Antibody variants against a PaaX-like domain protein

An arginine projected from a helix in the middle of the modelled binding site, with polar residues on one side and an aromatic, hydrophobic patch on the other. It belonged to the target, a PaaX-like C-terminal domain-containing protein from Nocardioidaceae. All structures and binding effects described here were computed, and none was measured.

The target sequence, possibly a single domain of the protein: MTWNQTHERYRLLNEAEAELRSGVARRLPWSPAHAEAFGTPERLAQALRHRWRIRFQAQLDPTLSQEEYEATFADLLADLAPLMGRIGTHEFREELADASA

The starting antibody Fv: VH: QVQLVQSGAEVKKPGASVKVSCKAFGYTFTSYEIHWVRQAPGQGLEWVGWINPLLDDTNYAQKFQGRVTMTRDTSISTAYMELSRLRSDDTAVYYCAREQEAGFLDYAMDYWGQGTMVTVSS VL: DIQMTQSPSSVSASVGDRVTIACRASQLIFSILNWYQQRPGKAPQLLIYAASKLESGVPSRFSGSGSGTDFTLTINSLQPEDFATYYCQQTPLLPTTFGGGTKLEIK

Predicted complex (target, then binder):
Amino acid sequence: MTWNQTHERYRLLNEAEAELRSGVARRLPWSPAHAEAFGTPERLAQALRHRWRIRFQAQLDPTLSQEEYEATFADLLADLAPLMGRIGTHEFREELADASA
Amino acid sequence: QVQLVQSGAEVKKPGASVKVSCKAFGYTFTSYEIHWVRQAPGQGLEWVGWINPLLDDTNYAQKFQGRVTMTRDTSISTAYMELSRLRSDDTAVYYCAREQEAGFLDYAMDYWGQGTMVTVSS
Amino acid sequence: DIQMTQSPSSVSASVGDRVTIACRASQLIFSILNWYQQRPGKAPQLLIYAASKLESGVPSRFSGSGSGTDFTLTINSLQPEDFATYYCQQTPLLPTTFGGGTKLEIK
């Protein structure tokens, strides 16, 4: 993967996340740039899920107290669960079908 | 139909390395994480790590950090696990497994390879 | 790492029996626990994910319940093909970890 390809993927992931968070987009953004960077809408959504999983794991330190663990988990879930719902198995496939139509 | 097919059994001496392959069929290889799980004879299951085939990102259990490398070749839909500096307690069946599509926090592995026996004997 | 304590380690039962297998996590894992079946000489197969969701193609005699730290797998009306070893898996923290297994033997 070239340096330019890596930077373009991160840029597109940041933009897609921002659009989903704002509530403006109810489905994944898709353009020629997305097709070149990810190949398919399914792969873009998988990349978003992966970045959110990494973010989630980075916050769940195994040395946290039980109370801290529970609070951190609840906060992360409240933040990410709506976004994951938009790219979950059922909603994810429906969003991809709409985007490719 | 989804299928994962692994390379054949290996016999190695302590200190050697082994590389196990896992070829995916029947689905879009880059859309699912691949996990590696091992099982020593008569023992339970132990997670080794995972790879995201699209992004080439990996996560290894701390126990294997520094000795394991997970890679993939997307042109042939194949994942690899290489374990170095082998010792007798690395003797196990090594499985590759696909994580289910919508898995975020459940890491559920819906399809498994047939397993590759790796025997490390002095 | 989260430790998973699975009990019993083995159980003998007859066809038609109801069998319950328990898993306890060393920390809160909410409802994020999976169950696998492994027949002798075969790879594991996913039975249940997210504590209670039945994987496609798994017979309805299998069910899962629990949340927090205590989870159970129940097999209603045991069949001859159910003789296997069963594993639970905790998932929200890496490394994901498995219980020690429960060997179910059919009389």

Residues were numbered sequentially along each chain. At the outset the arginine, target R53, formed salt bridges with heavy-chain E33 and E99 and lay against heavy-chain F104 and Y107. CDR-H2 surrounded target H50, while the light-chain loops covered target Q57, Y69 and F73. Each step was compared with the parent sequence, the best design up to that point.

The first step, heavy-chain L54->I and F104->I, was predicted to leave affinity about the same. In CDR-H2, isoleucine met target R43 as leucine had. In CDR-H3, I104 kept target W52 and L80 but traded packing against R53, F56 and M84 for R49, I87 and T89. The new contacts may have offset the old, and the parent sequence was retained.

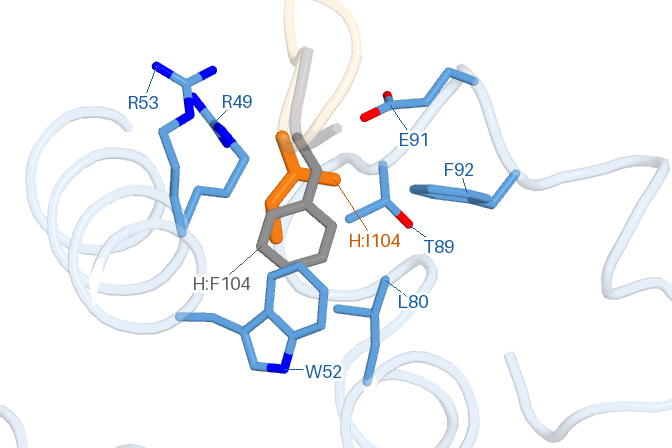
Heavy-chain F104->I near target W52, R53 and L80, with the old side chain gray, the new one orange and target residues blue. The close-ups each come from a single predicted structure, whose polar contacts are dashed; the discussion ignores those that don't recur across predictions.

Heavy-chain T28->Y with light-chain L28->D was expected to reduce affinity and was dropped. The threonine had only grazed target R43, whereas the leucine, in CDR-L1, had rested on target E70. The variant could not be placed reliably, but an aspartate beside that glutamate would plausibly be repelled.

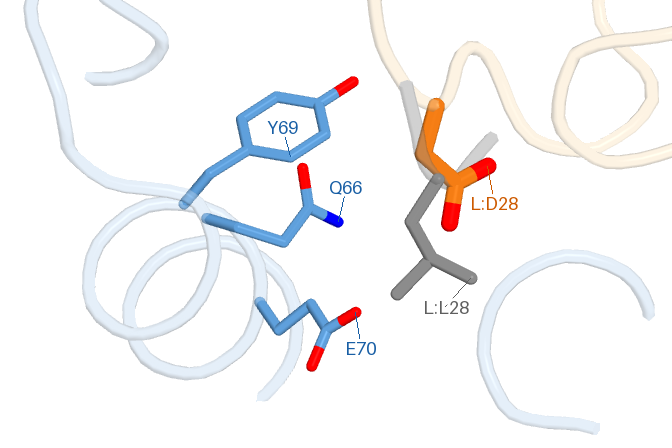
Light-chain L28->D beside target Q66, Y69 and E70.

Two CDR-L1 changes, light-chain F30->Y and I32->N, were predicted to destabilize the complex greatly. F30 had lain against target F73, and I32 had lacked a steady partner. Added polarity may have suited this aromatic patch poorly, although no dependable structure emerged to show it. Neither change was kept.

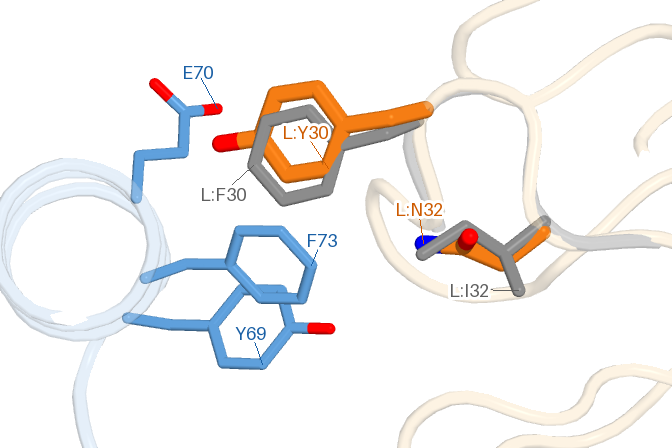
Light-chain F30->Y and I32->N, laid onto the parent pose near target Y69, E70 and F73.

With heavy-chain S31->V and E101->D, expected affinity hardly moved. Serine had brushed target R43 and Q46, while valine packed against E42 and hydrogen-bonded to Q46 through its backbone. Position 101 exchanged a marginal contact with target R49 for packing against T89. Both positions seemed peripheral in this pose, and the parent sequence stood.

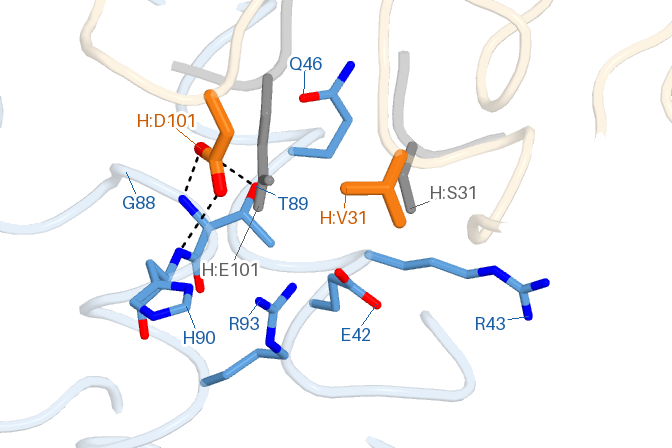
Heavy-chain S31->V and E101->D with target E42, R43, Q46 and T89.

The next step combined heavy-chain L54->Q and D57->H with light-chain P92->D and was expected to reduce affinity sharply. L54 had packed against target R43, D57 had hydrogen-bonded to target H50, and P92, in CDR-L3, had touched target F73. A charge against that ring was a likely cost, but the uncertain pose left the cause open. The set was discarded.

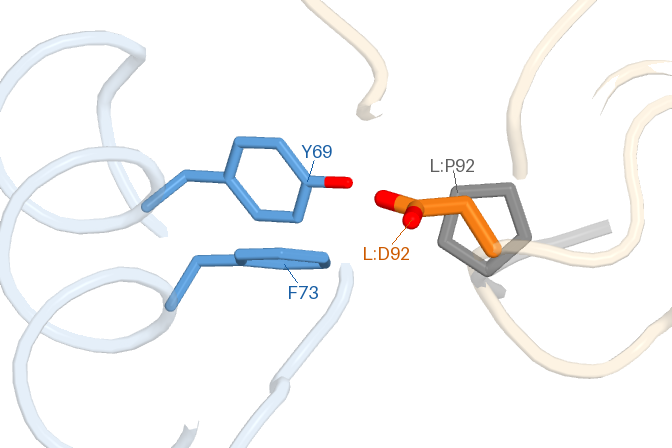
Light-chain P92->D, superimposed on the parent pose beside target Y69 and F73.

Heavy-chain N52->R and light-chain L28->K were predicted to destabilize the complex severely and were also discarded. N52 had hydrogen-bonded to target H50 and packed against it, perhaps leaving too little room for arginine. Lysine might have paired with target E70, where leucine had rested, but no trustworthy pose supported this.

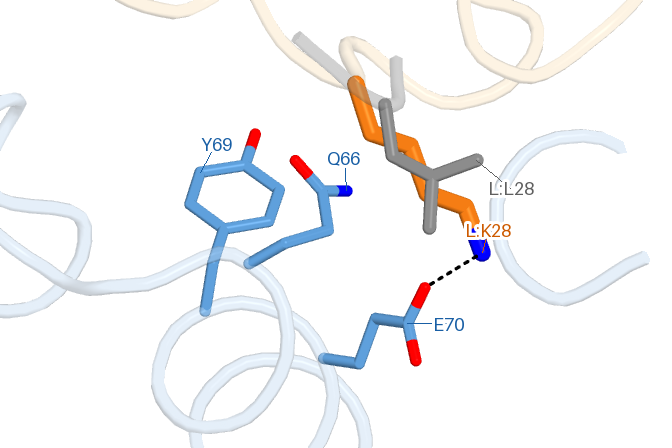
Light-chain L28->K near target Q66, Y69 and E70.

For heavy-chain E99->L with light-chain F30->N and P92->E, the prediction was a large loss of affinity. The changes removed the acid of a salt bridge to target R53 and made two nonpolar partners of target F73 polar. Either could have been costly, and the variant, which had no well-defined pose, went no further.

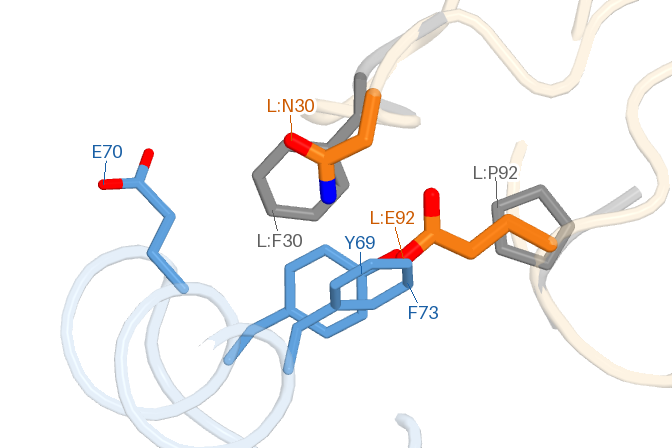
Light-chain P92->E and F30->N, laid onto the parent pose by target Y69, E70 and F73.

Heavy-chain S31->A with light-chain L93->F was predicted to destabilize the complex and was set aside. The serine had contributed little contact, whereas L93 had fitted against target L60 and Y69. Crowding by the larger ring was a possible cause, though the variant's placement was unresolved.

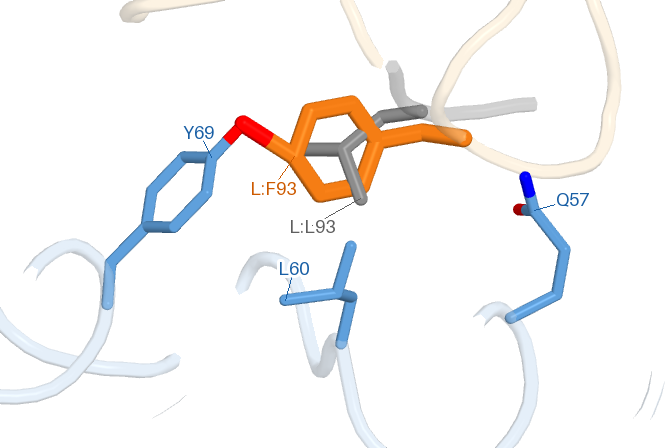
Light-chain L93->F among target Q57, L60 and Y69.

Heavy-chain S31->K and D57->N were together expected to reduce affinity greatly. Lysine put a positive charge where serine had approached target R43, and asparagine removed a negative one beside target H50. Repulsion from the arginine was plausible, but no reliable structure was available to check it. The parent sequence remained.

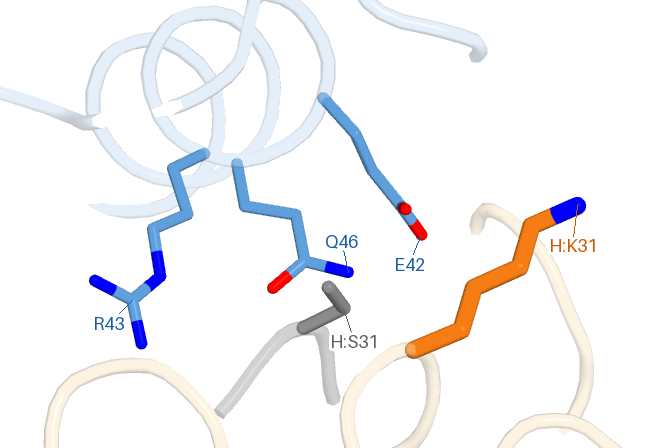
Heavy-chain S31->K near target E42, R43 and Q46.

Heavy-chain A102->V with light-chain L28->S and P92->L was predicted to stabilize the complex greatly, and this variant became the parent sequence. L92 kept proline's contact with target F73 and its backbone hydrogen bond to Q57, and also reached F56 and L60. V102 packed against target R93, whereas alanine had only skimmed T89. S28 lost the packing against target E70 but held the backbone bond to Y69. The pose shifted, costing heavy-chain G103 and F104 their backbone bonds to target R53. Fuller coverage of the hydrophobic patch probably helped, although no change was tested alone.

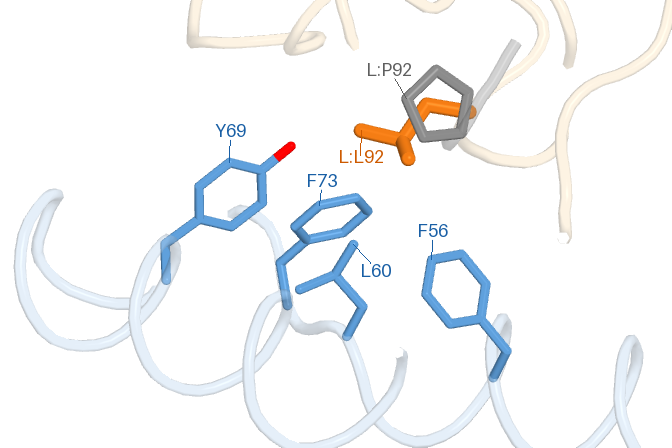
Light-chain P92->L with target F56, L60, Y69 and F73.

Heavy-chain Y32->V and light-chain E55->V were expected to reduce affinity and were not adopted. In the parent sequence, Y32 in CDR-H1 had hydrogen-bonded to target E91, and E55 in CDR-L2 had formed a salt bridge with target R93. Neither valine found a steady partner, and the pose moved. These charged target residues apparently favored longer, polar side chains.

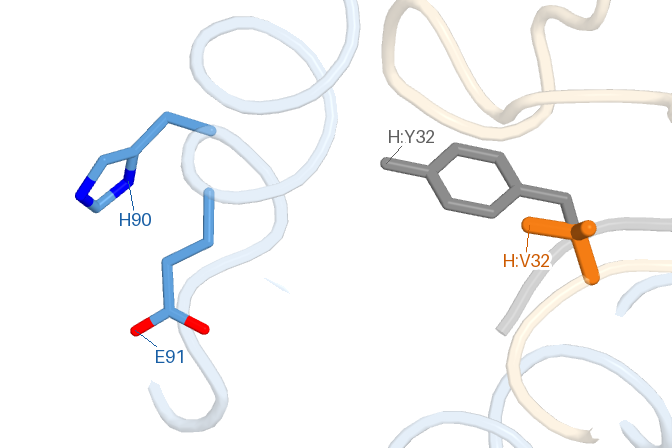
Heavy-chain Y32->V beside target H90 and E91.

Heavy-chain T30->D with light-chain F30->V was expected to enhance affinity, and both were carried forward. Aspartate turned a glancing contact with target R43 into a salt bridge. Valine touched only target F73, where phenylalanine had also covered Y69 and E70. As the pose adjusted, light-chain I2 reached target P62, and light-chain Q27 hydrogen-bonded to the backbone of target L64. The gain could have come from the charge pair, the reseated light chain or both.

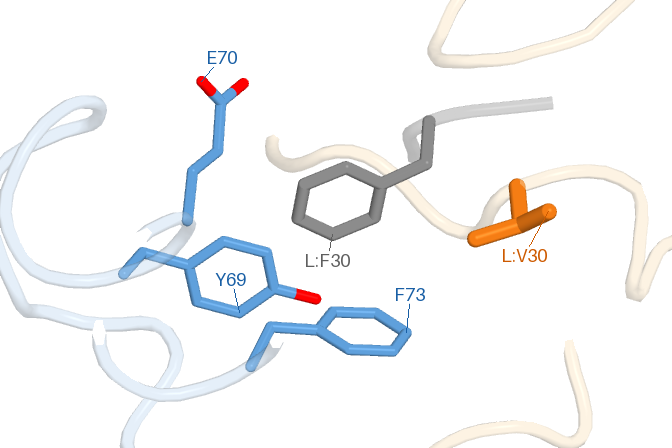
Light-chain F30->V near target Y69, E70 and F73.

The step pairing heavy-chain E33->T with light-chain S28->L was predicted to stabilize the complex and supplied the next parent sequence. E33, by then hydrogen-bonded to target H50, gave way to a threonine that scarcely reached it. The restored leucine kept the backbone bond to target Y69 and added packing against E70 and F73. That packing may have outweighed the lost polar contacts, though removing the glutamate could itself have helped.

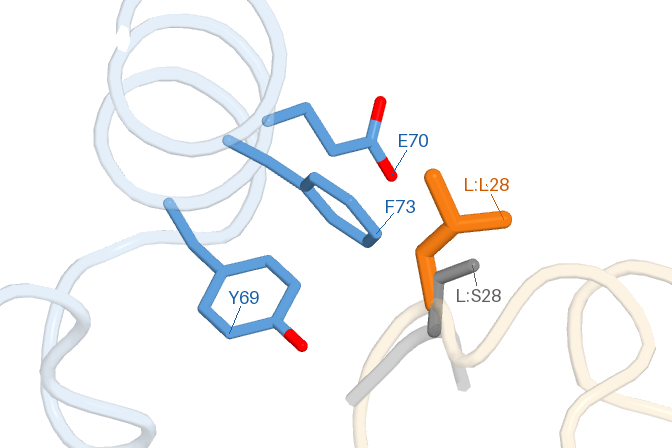
Light-chain S28->L beside target Y69, E70 and F73.

Heavy-chain D57->M and light-chain Q27->N left predicted stability essentially unchanged, so the parent sequence stayed. Methionine gave up the hydrogen bond to target H50 and lay against Y10, while heavy-chain N52 gained a bond to that histidine, perhaps in compensation. The shorter N27 still bonded to the backbone of target P62 but no longer to L64.

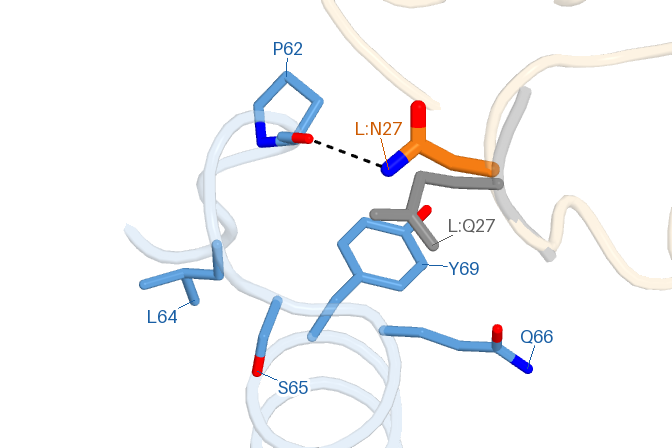
Light-chain Q27->N with target P62, L64 and Y69.

Heavy-chain N52->T with the light-chain framework change Y49->E was expected to reduce affinity and was dropped. Threonine lost most of asparagine's contact with target H50. Tyrosine had lain against target R93, but glutamate made no lasting contact despite its complementary charge. The pose also shifted, and CDR-H2 lost packing against target R9, L13 and F38, which probably added to the cost.

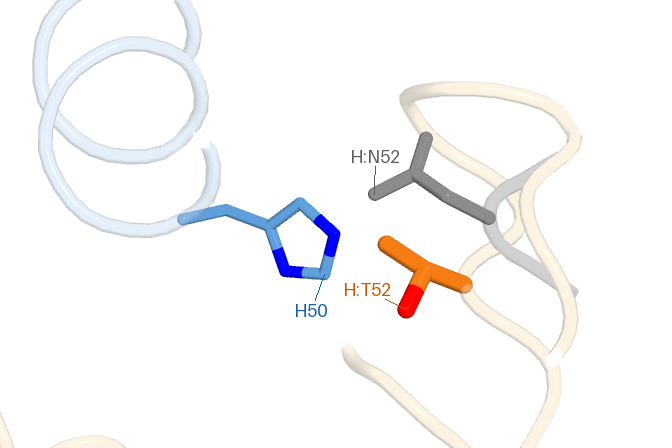
Heavy-chain N52->T beside target H50.

In CDR-H3, heavy-chain E101->D and L105->K were predicted to destabilize the complex greatly. D101 preserved the salt bridge to target R49 but traded F92 for Q46. L105 had packed against target R53, F56 and L80; lysine kept F56, met F73 and paired with E95. In the altered pose, the light chain lost contacts with target P62, L64 and Y69. The new salt bridge seemingly did not repay putting a charge in a largely hydrophobic site, and the pair was rejected.

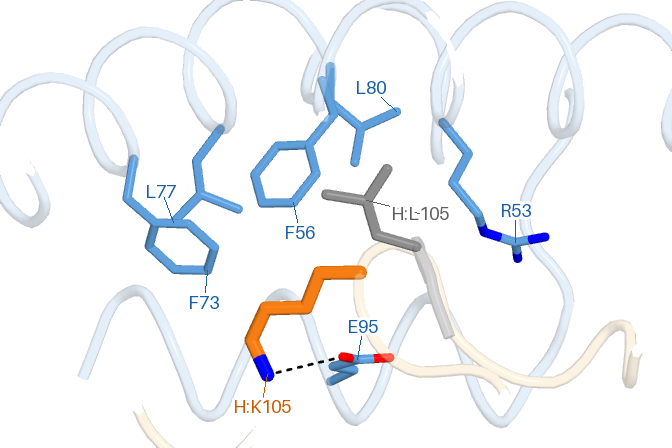
Heavy-chain L105->K among target R53, F56, F73, L80 and E95.

Heavy-chain D30->N and L105->V were expected to reduce affinity sharply and were not kept. Neutral asparagine lost the salt bridge to target R43, and the shorter valine held target F56 without reaching R53 or L80. CDR-H2 also lost contacts with target R9, Y10 and F38. Both charge and reach may have mattered, but their shares could not be separated.

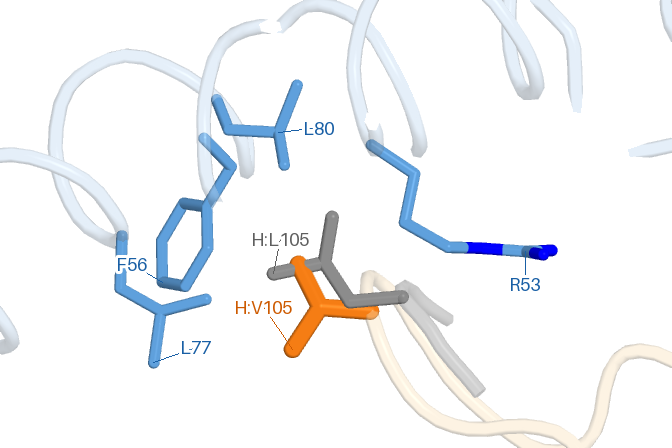
Heavy-chain L105->V near target R53, F56, L77 and L80.

The best design of the series came from the thirteenth step and was predicted to form a far more stable complex than the starting antibody, with a confidently modelled interface. It carried heavy-chain T30->D, E33->T and A102->V and light-chain F30->V and P92->L, with light-chain position 28 back at leucine.

Its sequence: VH: QVQLVQSGAEVKKPGASVKVSCKAFGYTFDSYTIHWVRQAPGQGLEWVGWINPLLDDTNYAQKFQGRVTMTRDTSISTAYMELSRLRSDDTAVYYCAREQEVGFLDYAMDYWGQGTMVTVSS VL: DIQMTQSPSSVSASVGDRVTIACRASQLIVSILNWYQQRPGKAPQLLIYAASKLESGVPSRFSGSGSGTDFTLTINSLQPEDFATYYCQQTLLLPTTFGGGTKLEIK

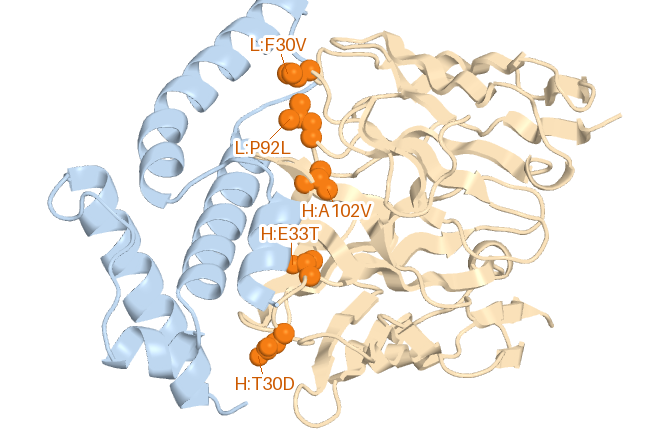
The whole final complex, with the target pale blue, the antibody pale orange and side chains that differ from the start as orange spheres.

Because every step combined changes, the preferences of single positions remained inferences. The predictions favored nonpolar side chains over the target's hydrophobic patch: light-chain L28, V30, L92 and L93 around target F56, L60 and F73, and heavy-chain F104 and L105 near target L80. They also favored acids facing the target's arginines, with heavy-chain D30, E101 and E99 at R43, R49 and R53, respectively, and light-chain E55 at R93. Heavy-chain V102 and light-chain Y49 added packing against that last arginine, and heavy-chain W50 and N52 covered target H50.

Variants with polar or charged residues at light-chain 30 or 92, a charge at light-chain 28, or a larger ring at light-chain 93 were disfavored. So were those that placed lysine near target R43, replaced heavy-chain N52, or shortened or charged heavy-chain L105. Isoleucine at heavy-chain 104 and methionine at heavy-chain 57 appeared tolerable. Overall, the predictions favored well-fitted hydrophobic side chains on the aromatic patch, with negative charges placed where they could reach an arginine.